Changes to a minibinder against a Sphingomonadaceae DUF968 domain-containing protein

The target was a DUF968 domain-containing protein from Sphingomonadaceae.

Target sequence: MRVDTRPRIRNAGRPAEKSAPAFLQWVRSRRCILEKTGACSGKVRACHVDYAGDKGMGTKVSDRHSFPACDGHHDEQHRIGWRTFEAKYRIICLDLAAQFWRAWPGRLAWERKHD

Starting binder sequence: MEEEEEFIFTYASREAAREAIKGLARYAKKSISEEEIDDAASALWVYVNQGGSTEEAYNNAVRVLEELVGDREIARRFARRYLEAWIREQQ

Folding the sequences together gives this model.
Amino acid sequence: MRVDTRPRIRNAGRPAEKSAPAFLQWVRSRRCILEKTGACSGKVRACHVDYAGDKGMGTKVSDRHSFPACDGHHDEQHRIGWRTFEAKYRIICLDLAAQFWRAWPGRLAWERKHD
Amino acid sequence: MEEEEEFIFTYASREAAREAIKGLARYAKKSISEEEIDDAASALWVYVNQGGSTEEAYNNAVRVLEELVGDREIARRFARRYLEAWIREQQ
């Protein structure tokens, strides 16, 4: 008989899936959104838009709300906070993350798998 | 007073990307939904602005549009139109 080898319960009420590791890998292969400033340092990482989570800081943010930023700009964002960071660079990080999500080649396959 | 108008560090606008996708679909007689337009426009805009040079940005635009239309010369034509103002500013 079939044994469920997957770590999670399949299709248990169609919860909103927050994990998209292939997207994060793809995001890390992009250029920093602030590369044209000339002030980048370190490597590019996938930076989660923390304010996209619901109900406070303890809530996990979906991987889909991620954008590429180098270590330097990622550290800056944590140091000065989202409001100051977005005002300084005239960006809306939640919107940028949405653009990268929609541009991700794996998105439709991901969505078919997770409904 | 700070205008929330444009993202700095962009080569071309998102609105222009939507118009380019709609125009290309119309030219190629492709039926395309609003969601497909949004997806392709986001890809066009993201990949163009991820270019490290004018040449890379143009090549990225061609790749995105060629995937949509299946014709490299048509893709080149529409990519050039999408980047026209930006290319002029680079000269």

All structures, and all effects of the changes on binding, were computed rather than measured.

The first mutant of the binder was Glu4Val/Phe9Ile/Arg14Tyr/Glu56Ala. Arg14 had formed a salt bridge with target Asp95 and Glu56 another with target Arg31, while Phe9 grazed target Ile33 and Glu4 made no stable contact. The set was computed to be strongly unfavorable, and the starting design remained the running best. No reliable binding pose emerged, possibly because two charge pairs were removed at once.

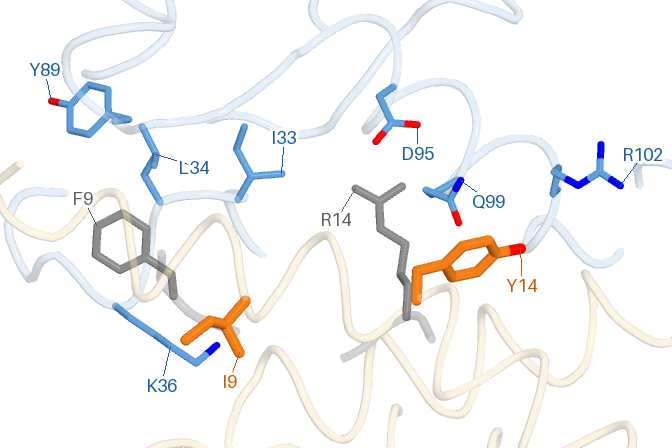
Phe9Ile and Arg14Tyr are laid onto the earlier pose near target Ile33, Asp95 and Gln99, with old side chains gray, new ones orange and target residues blue. Dashes in these pictures mark polar contacts in a single prediction; a bond that most other predictions lack is treated as absent in the text.

In Glu4Asn/Asp38Phe/Ala43Ser/Glu56Pro, positions 4 and 56 changed along with two helix 2 residues, Asp38 and Ala43, which had lightly touched target Arg102 and Ala103, respectively. This mutant was also computed to be highly unfavorable and could not be placed with confidence. Proline cannot pair with target Arg31 and may also have distorted binder helix 3.

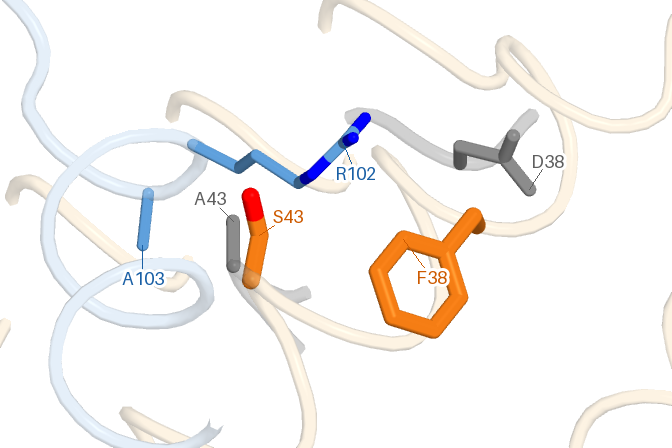
Ala43Ser and Asp38Phe are shown with target Arg102 and Ala103.

Glu4Asp/Phe7Tyr/Phe9Val/Asp38Glu altered two loop residues without lasting contacts, plus Phe9 and Asp38 at the fringes of target Ile33 and Arg102. The computed effect was neutral, and the changes were not kept. Val9 brushed target Tyr89 and Ile91, and Glu38 stayed near target Arg102. Preserving the charges and sparing the main contacts probably explained the tolerance.

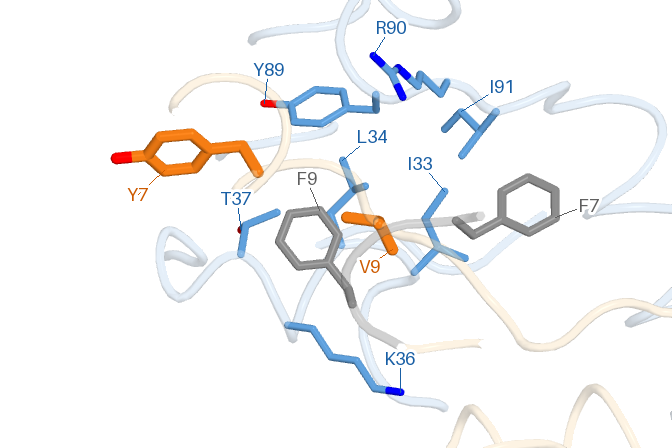
Phe9Val and Phe7Tyr appear beside target Ile33, Lys36, Tyr89 and Ile91.

Glu2Ile/Glu35Leu/Tyr47Arg/Gly52Glu replaced the tyrosine that had rested against target Trp26. Glu35 had marginal contact with target Arg102 and Arg107, Gly52 with target Arg31, and Glu2 had no regular partner. Together the changes were computed to be strongly unfavorable, leaving no dependable pose. Exchanging an aromatic ring for a positive charge on this arginine-rich surface was one plausible cause.

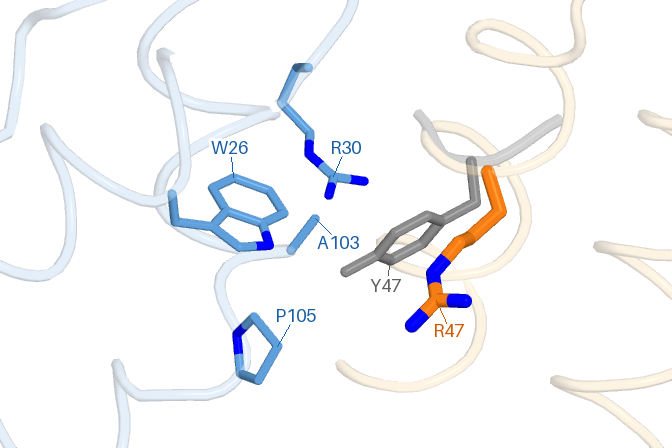
Tyr47Arg is shown among target Trp26, Arg30, Ala103 and Pro105.

The next mutant was Phe7Leu/Asp39Glu/Val46Arg/Glu56Ala. Val46 had nestled against target Gln99, Phe100 and Ala103, Asp39 had paired with target Arg102 and Arg107, and Glu56 with target Arg31; Phe7 had no stable contact. The result was computed to be very unfavorable, and the complex was not confidently modelled. A long, charged arginine likely fitted poorly into the largely nonpolar valine site, though the altered salt bridges may have contributed.

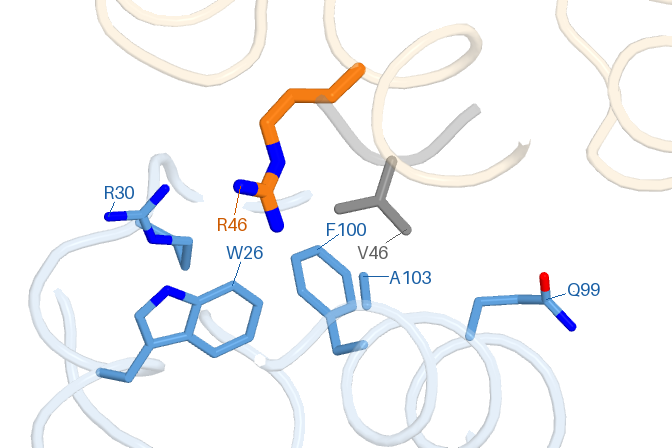
Val46Arg is laid onto the earlier pose near target Gln99, Phe100 and Ala103.

Phe9Tyr/Ser42Ala/Trp45Phe/Gly52Arg changed Ser42, which had hydrogen-bonded to target Gln99, and Trp45, which had lain against target Leu96 and Gln99. Phe9 and Gly52 had only skimmed target Ile33 and Arg31. This combination was computed to be favorable and became the running best. Tyr9 now packed against target Ile33, Leu96 and Phe100. Ala42 and Phe45 kept their predecessors' packing partners, without the serine's hydrogen bond, and binder Asp38 settled against target Arg102. Arg52 lay against target Arg31 despite their like charges. Fuller coverage of the hydrophobic patch by Tyr9 may have driven the gain, but no change was tested alone.

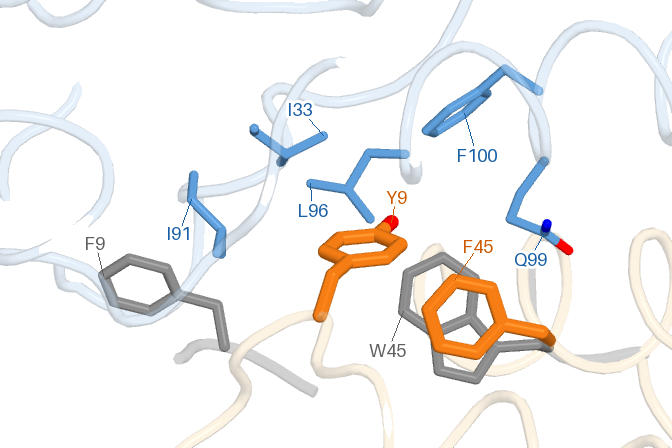
Phe9Tyr and Trp45Phe are shown with target Ile33, Leu96, Gln99 and Phe100, the old binder laid onto the new pose.

On this new background, Ile8Lys/Ala40Val/Val46His/Gln50Glu altered the valine beside target Phe100 and the glutamine that hydrogen-bonded to the backbone of target Arg31. Ile8 had grazed target Tyr89 and Ile91, and Ala40 had no persistent contact. The mutant was computed to be strongly unfavorable, with no reliable pose. Position 46 again received a larger, more polar group, and a glutamate side chain cannot donate a hydrogen bond as glutamine does; either could have been responsible.

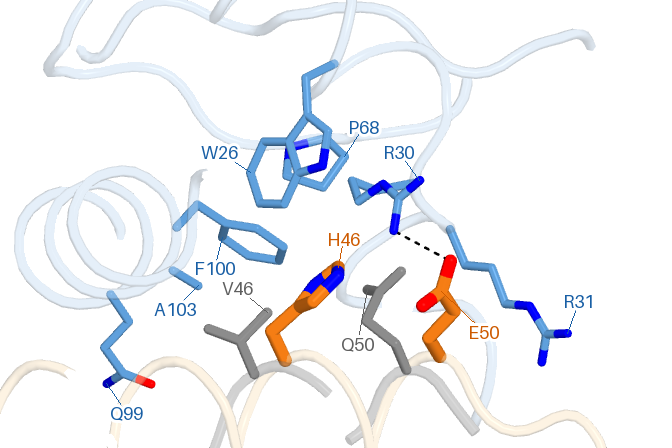
Val46His and Gln50Glu appear with target Arg31, Gln99, Phe100 and Ala103.

Ile8Met/Glu36Arg/Asp39Ser/Arg52Phe replaced the aspartate bridging target Arg102 and Arg107 and the arginine beside target Arg31, along with two residues making little or no contact. It was computed to be highly unfavorable, and its placement was uncertain. Removing two acids from helix 2 while adding an arginine there probably weakened its attraction to the target's basic surface.

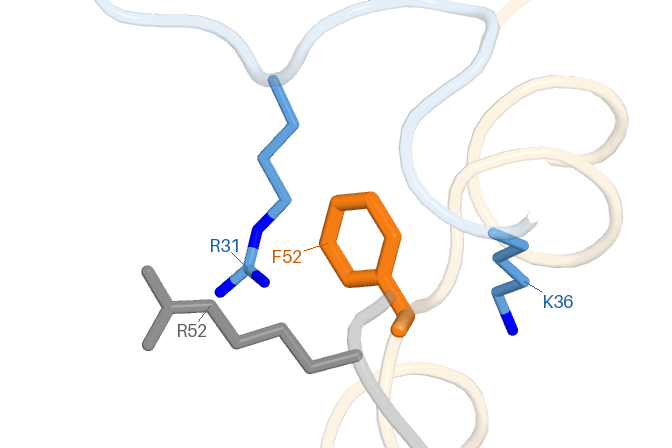
Arg52Phe is laid onto the earlier pose beside target Arg31 and Lys36.

In Ile8Val/Arg14Thr/Ala42Gln/Tyr47Trp, Ile8 had been peripheral, Arg14 had paired with target Asp95, and Ala42 had sat against target Gln99 and Arg102. Tyr47 had contacted target Trp26 and hydrogen-bonded to the backbone of target Ala103. The computed outcome was very unfavorable. The binder adopted a different pose, with Thr14 hydrogen-bonding to the backbone of target Arg90, Gln42 against target Asp95 and Gln99, and Trp47 against target Ala103. The added bulk at positions 42 and 47 may have obstructed the earlier fit.

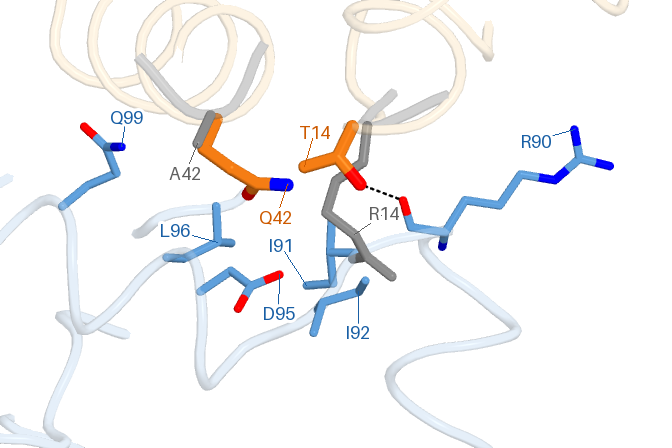
Arg14Thr and Ala42Gln are shown near target Arg90, Ile91, Asp95 and Gln99, the old binder laid onto the new pose.

Ile8Phe/Tyr9Glu/Glu56Arg/Glu67Pro changed the tyrosine on the hydrophobic patch and the glutamate paired with target Arg31; Ile8 touched the target faintly, and Glu67 had no stable contact. These changes were computed to be strongly unfavorable. The pose shifted, and none of the new residues held a lasting contact. A carboxylate likely suited the patch poorly, and Arg56 may have repelled target Arg31.

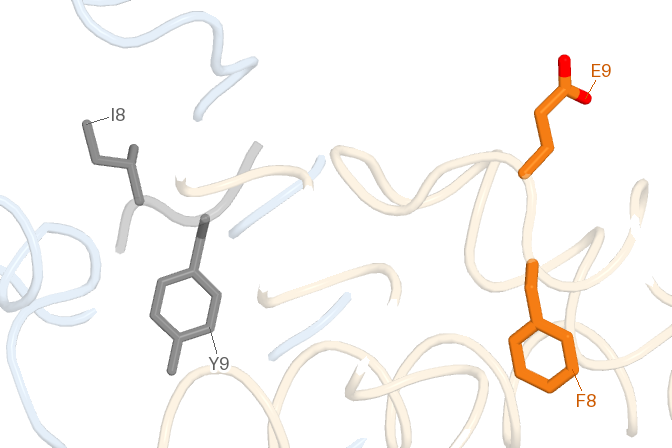
Tyr9Glu and Ile8Phe are shown with the old binder laid onto the new pose and no target residue near enough to draw.

Phe7Trp/Tyr9Leu/Ala42Tyr/Tyr47Trp replaced residues whose target partners in the running best included Lys36, Ile33, Gln99 and Trp26, respectively. Computed to be highly unfavorable, it gave no trustworthy pose. Positions 42 and 47 had again been enlarged together, which suggested crowding, although the ring at position 9 was also gone.

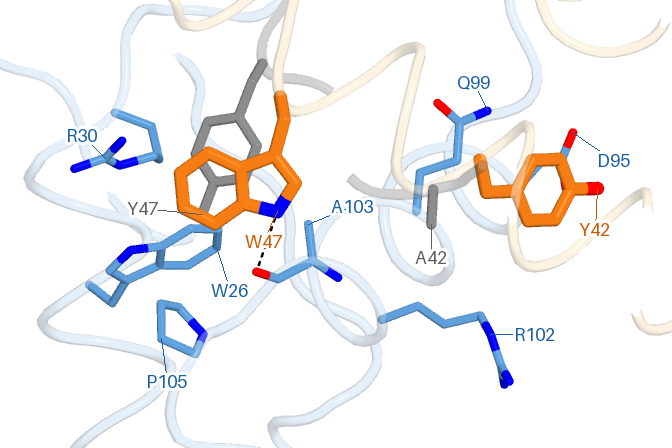
Tyr47Trp and Ala42Tyr appear with target Trp26, Gln99, Arg102 and Ala103.

Tyr9Leu/Arg14Lys/Glu36Lys/Asp39Glu altered the tyrosine on the hydrophobic patch, the partner of target Asp95, the noncontacting Glu36, and the partner of target Arg102 and Arg107. The effect was computed to be very unfavorable. Lys14 preserved its salt bridge, but Leu9 only brushed target Tyr89 and Arg90, Glu39 paired with target Arg107 alone, and binder Asp38 left target Arg102. New contacts of binder Tyr11 and Gln50 with target Ile92 and Arg30 apparently did not offset these losses.

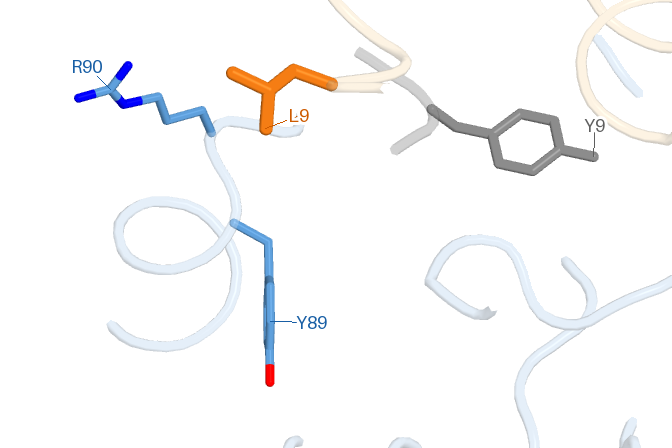
Tyr9Leu is shown near target Tyr89 and Arg90, the old binder laid onto the new pose.

Tyr9Met/Ala43Ile/Tyr47Leu/Arg52Gln removed the tyrosines at the hydrophobic patch and target Trp26, and changed the neighbors of target Ala103 and Arg31. It was computed to be strongly unfavorable. Ile43 packed against target Ala103 and Gln52 against target Arg31, but Met9 and Leu47 made no stable contacts. Binder Gln50 gained target Arg30, while binder Glu56 lost its salt bridge. Nonpolar character alone seemed insufficient to replace the two tyrosines.

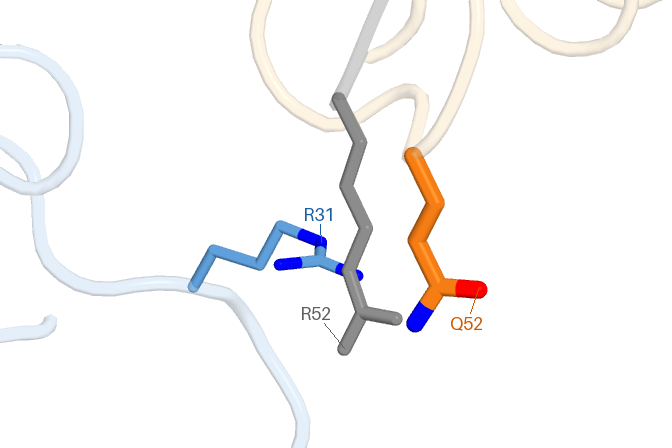
Arg52Gln is shown beside target Arg31.

In Phe7Met/Arg14Leu/Glu35Arg/Phe45Met, the old residues had met target Lys36, Asp95, Arg102 (faintly) and Leu96, respectively. The mutant was computed to be unfavorable, though less severely than the preceding one. In a shifted pose, Met7 had no regular partner, and Leu14 and Met45 retained only target Gln99. Arg35 paired with target Glu111 but approached the like-charged target Arg107. Losing the contacts with target Asp95 and Leu96 probably outweighed the new salt bridge.

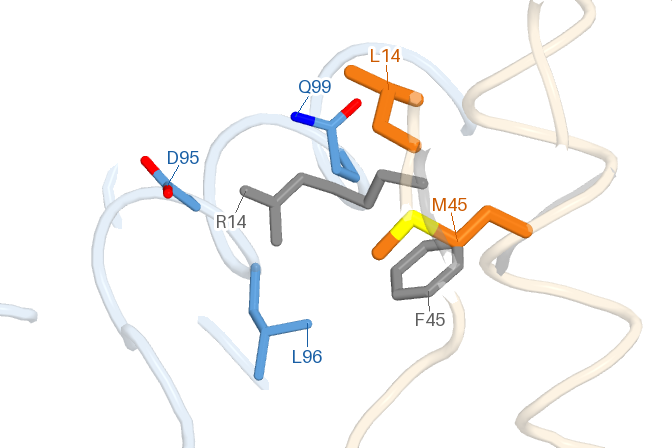
Phe45Met and Arg14Leu appear with target Asp95, Leu96 and Gln99.

Glu5His/Phe7Asn/Asp38Glu/Ala85Ile changed Phe7, which had leaned on target Lys36, Asp38, which had lain against target Arg102, and two residues without stable contacts. The set was computed to be favorable and was carried forward as the running best. His5 and Asn7 lightly touched target Lys36 and Ile33, Glu38 stayed against target Arg102, and Ile85 had no lasting target partner. Binder Gln50 gained contact with target Arg30, while the salt bridge from binder Glu56 to target Arg31 disappeared and so seemed dispensable. These contacts did not clearly explain the gain.

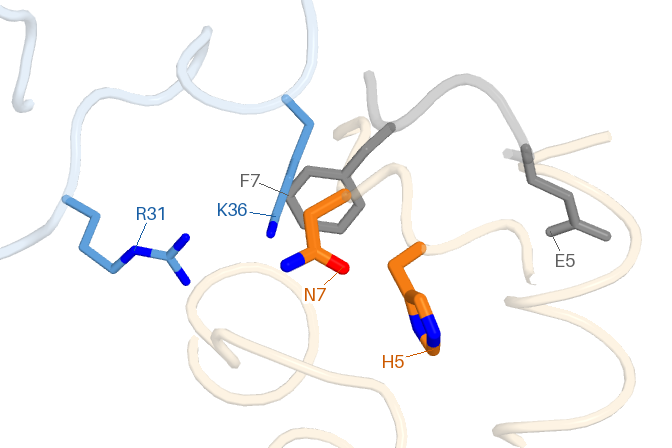
Phe7Asn and Glu5His are shown with target Arg31 and Lys36.

Glu6Tyr/Glu38Gln/Phe45Met/Tyr47Trp replaced a loop residue skimming target Lys36 and Thr37 and three helix 2 residues resting on target Arg102, Leu96 and Trp26, respectively. The combination was computed to be highly unfavorable. Tyr6 stayed peripheral, and Gln38 added a hydrogen bond to target Arg102, but Met45 again lost target Leu96. Trp47 contacted target Trp26 and Arg30 without the hydrogen bond to target Ala103, suggesting that the Phe45 ring, the Tyr47 hydroxyl or both mattered.

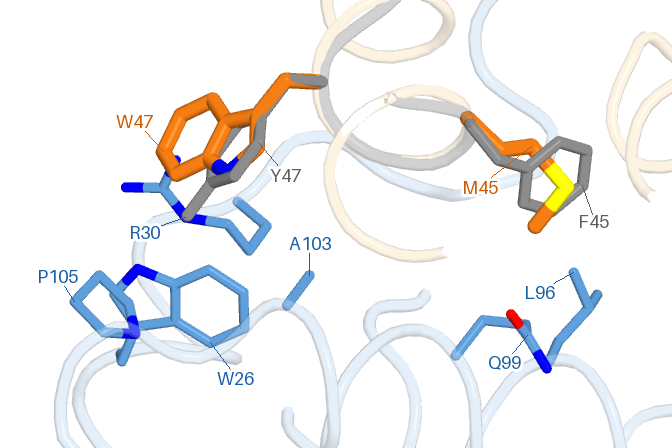
Tyr47Trp and Phe45Met appear with target Trp26, Arg30, Leu96 and Ala103.

The overall best design combined Phe9Tyr/Ser42Ala/Trp45Phe/Gly52Arg with Glu5His/Phe7Asn/Asp38Glu/Ala85Ile. It was computed to be far more favorable than the start, and its interface was predicted with confidence.

Final binder sequence: MEEEHENIYTYASREAAREAIKGLARYAKKSISEEEIEDAAAALFVYVNQGRSTEEAYNNAVRVLEELVGDREIARRFARRYLEIWIREQQ

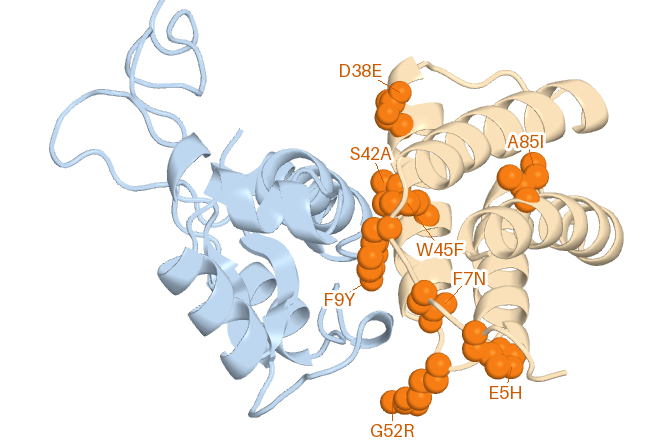
The whole final complex is shown with the target pale blue, the binder pale orange and side chains that differ from the start as orange spheres.

Because changes always came in groups, preferences at single positions remained inferences. The predictions favored a binder with tyrosine at 9 on target Ile33, Leu96 and Phe100, phenylalanine at 45 on target Leu96, and tyrosine at 47 reaching both target Trp26 and the backbone of target Ala103. Compact side chains, Ala42 and Val46, suited the close approach around target Gln99. Around this core, the predictions favored acids at 35, 38 and 39 facing target Arg102, with Asp39 also reaching target Arg107, a positive charge at 14 for target Asp95, and Gln50 for the backbone of target Arg31. They disfavored mutants that put bulky or charged groups at 42 or 46, replaced Tyr9 or Tyr47, placed methionine at 45, or weakened the salt bridges from 14 and 39.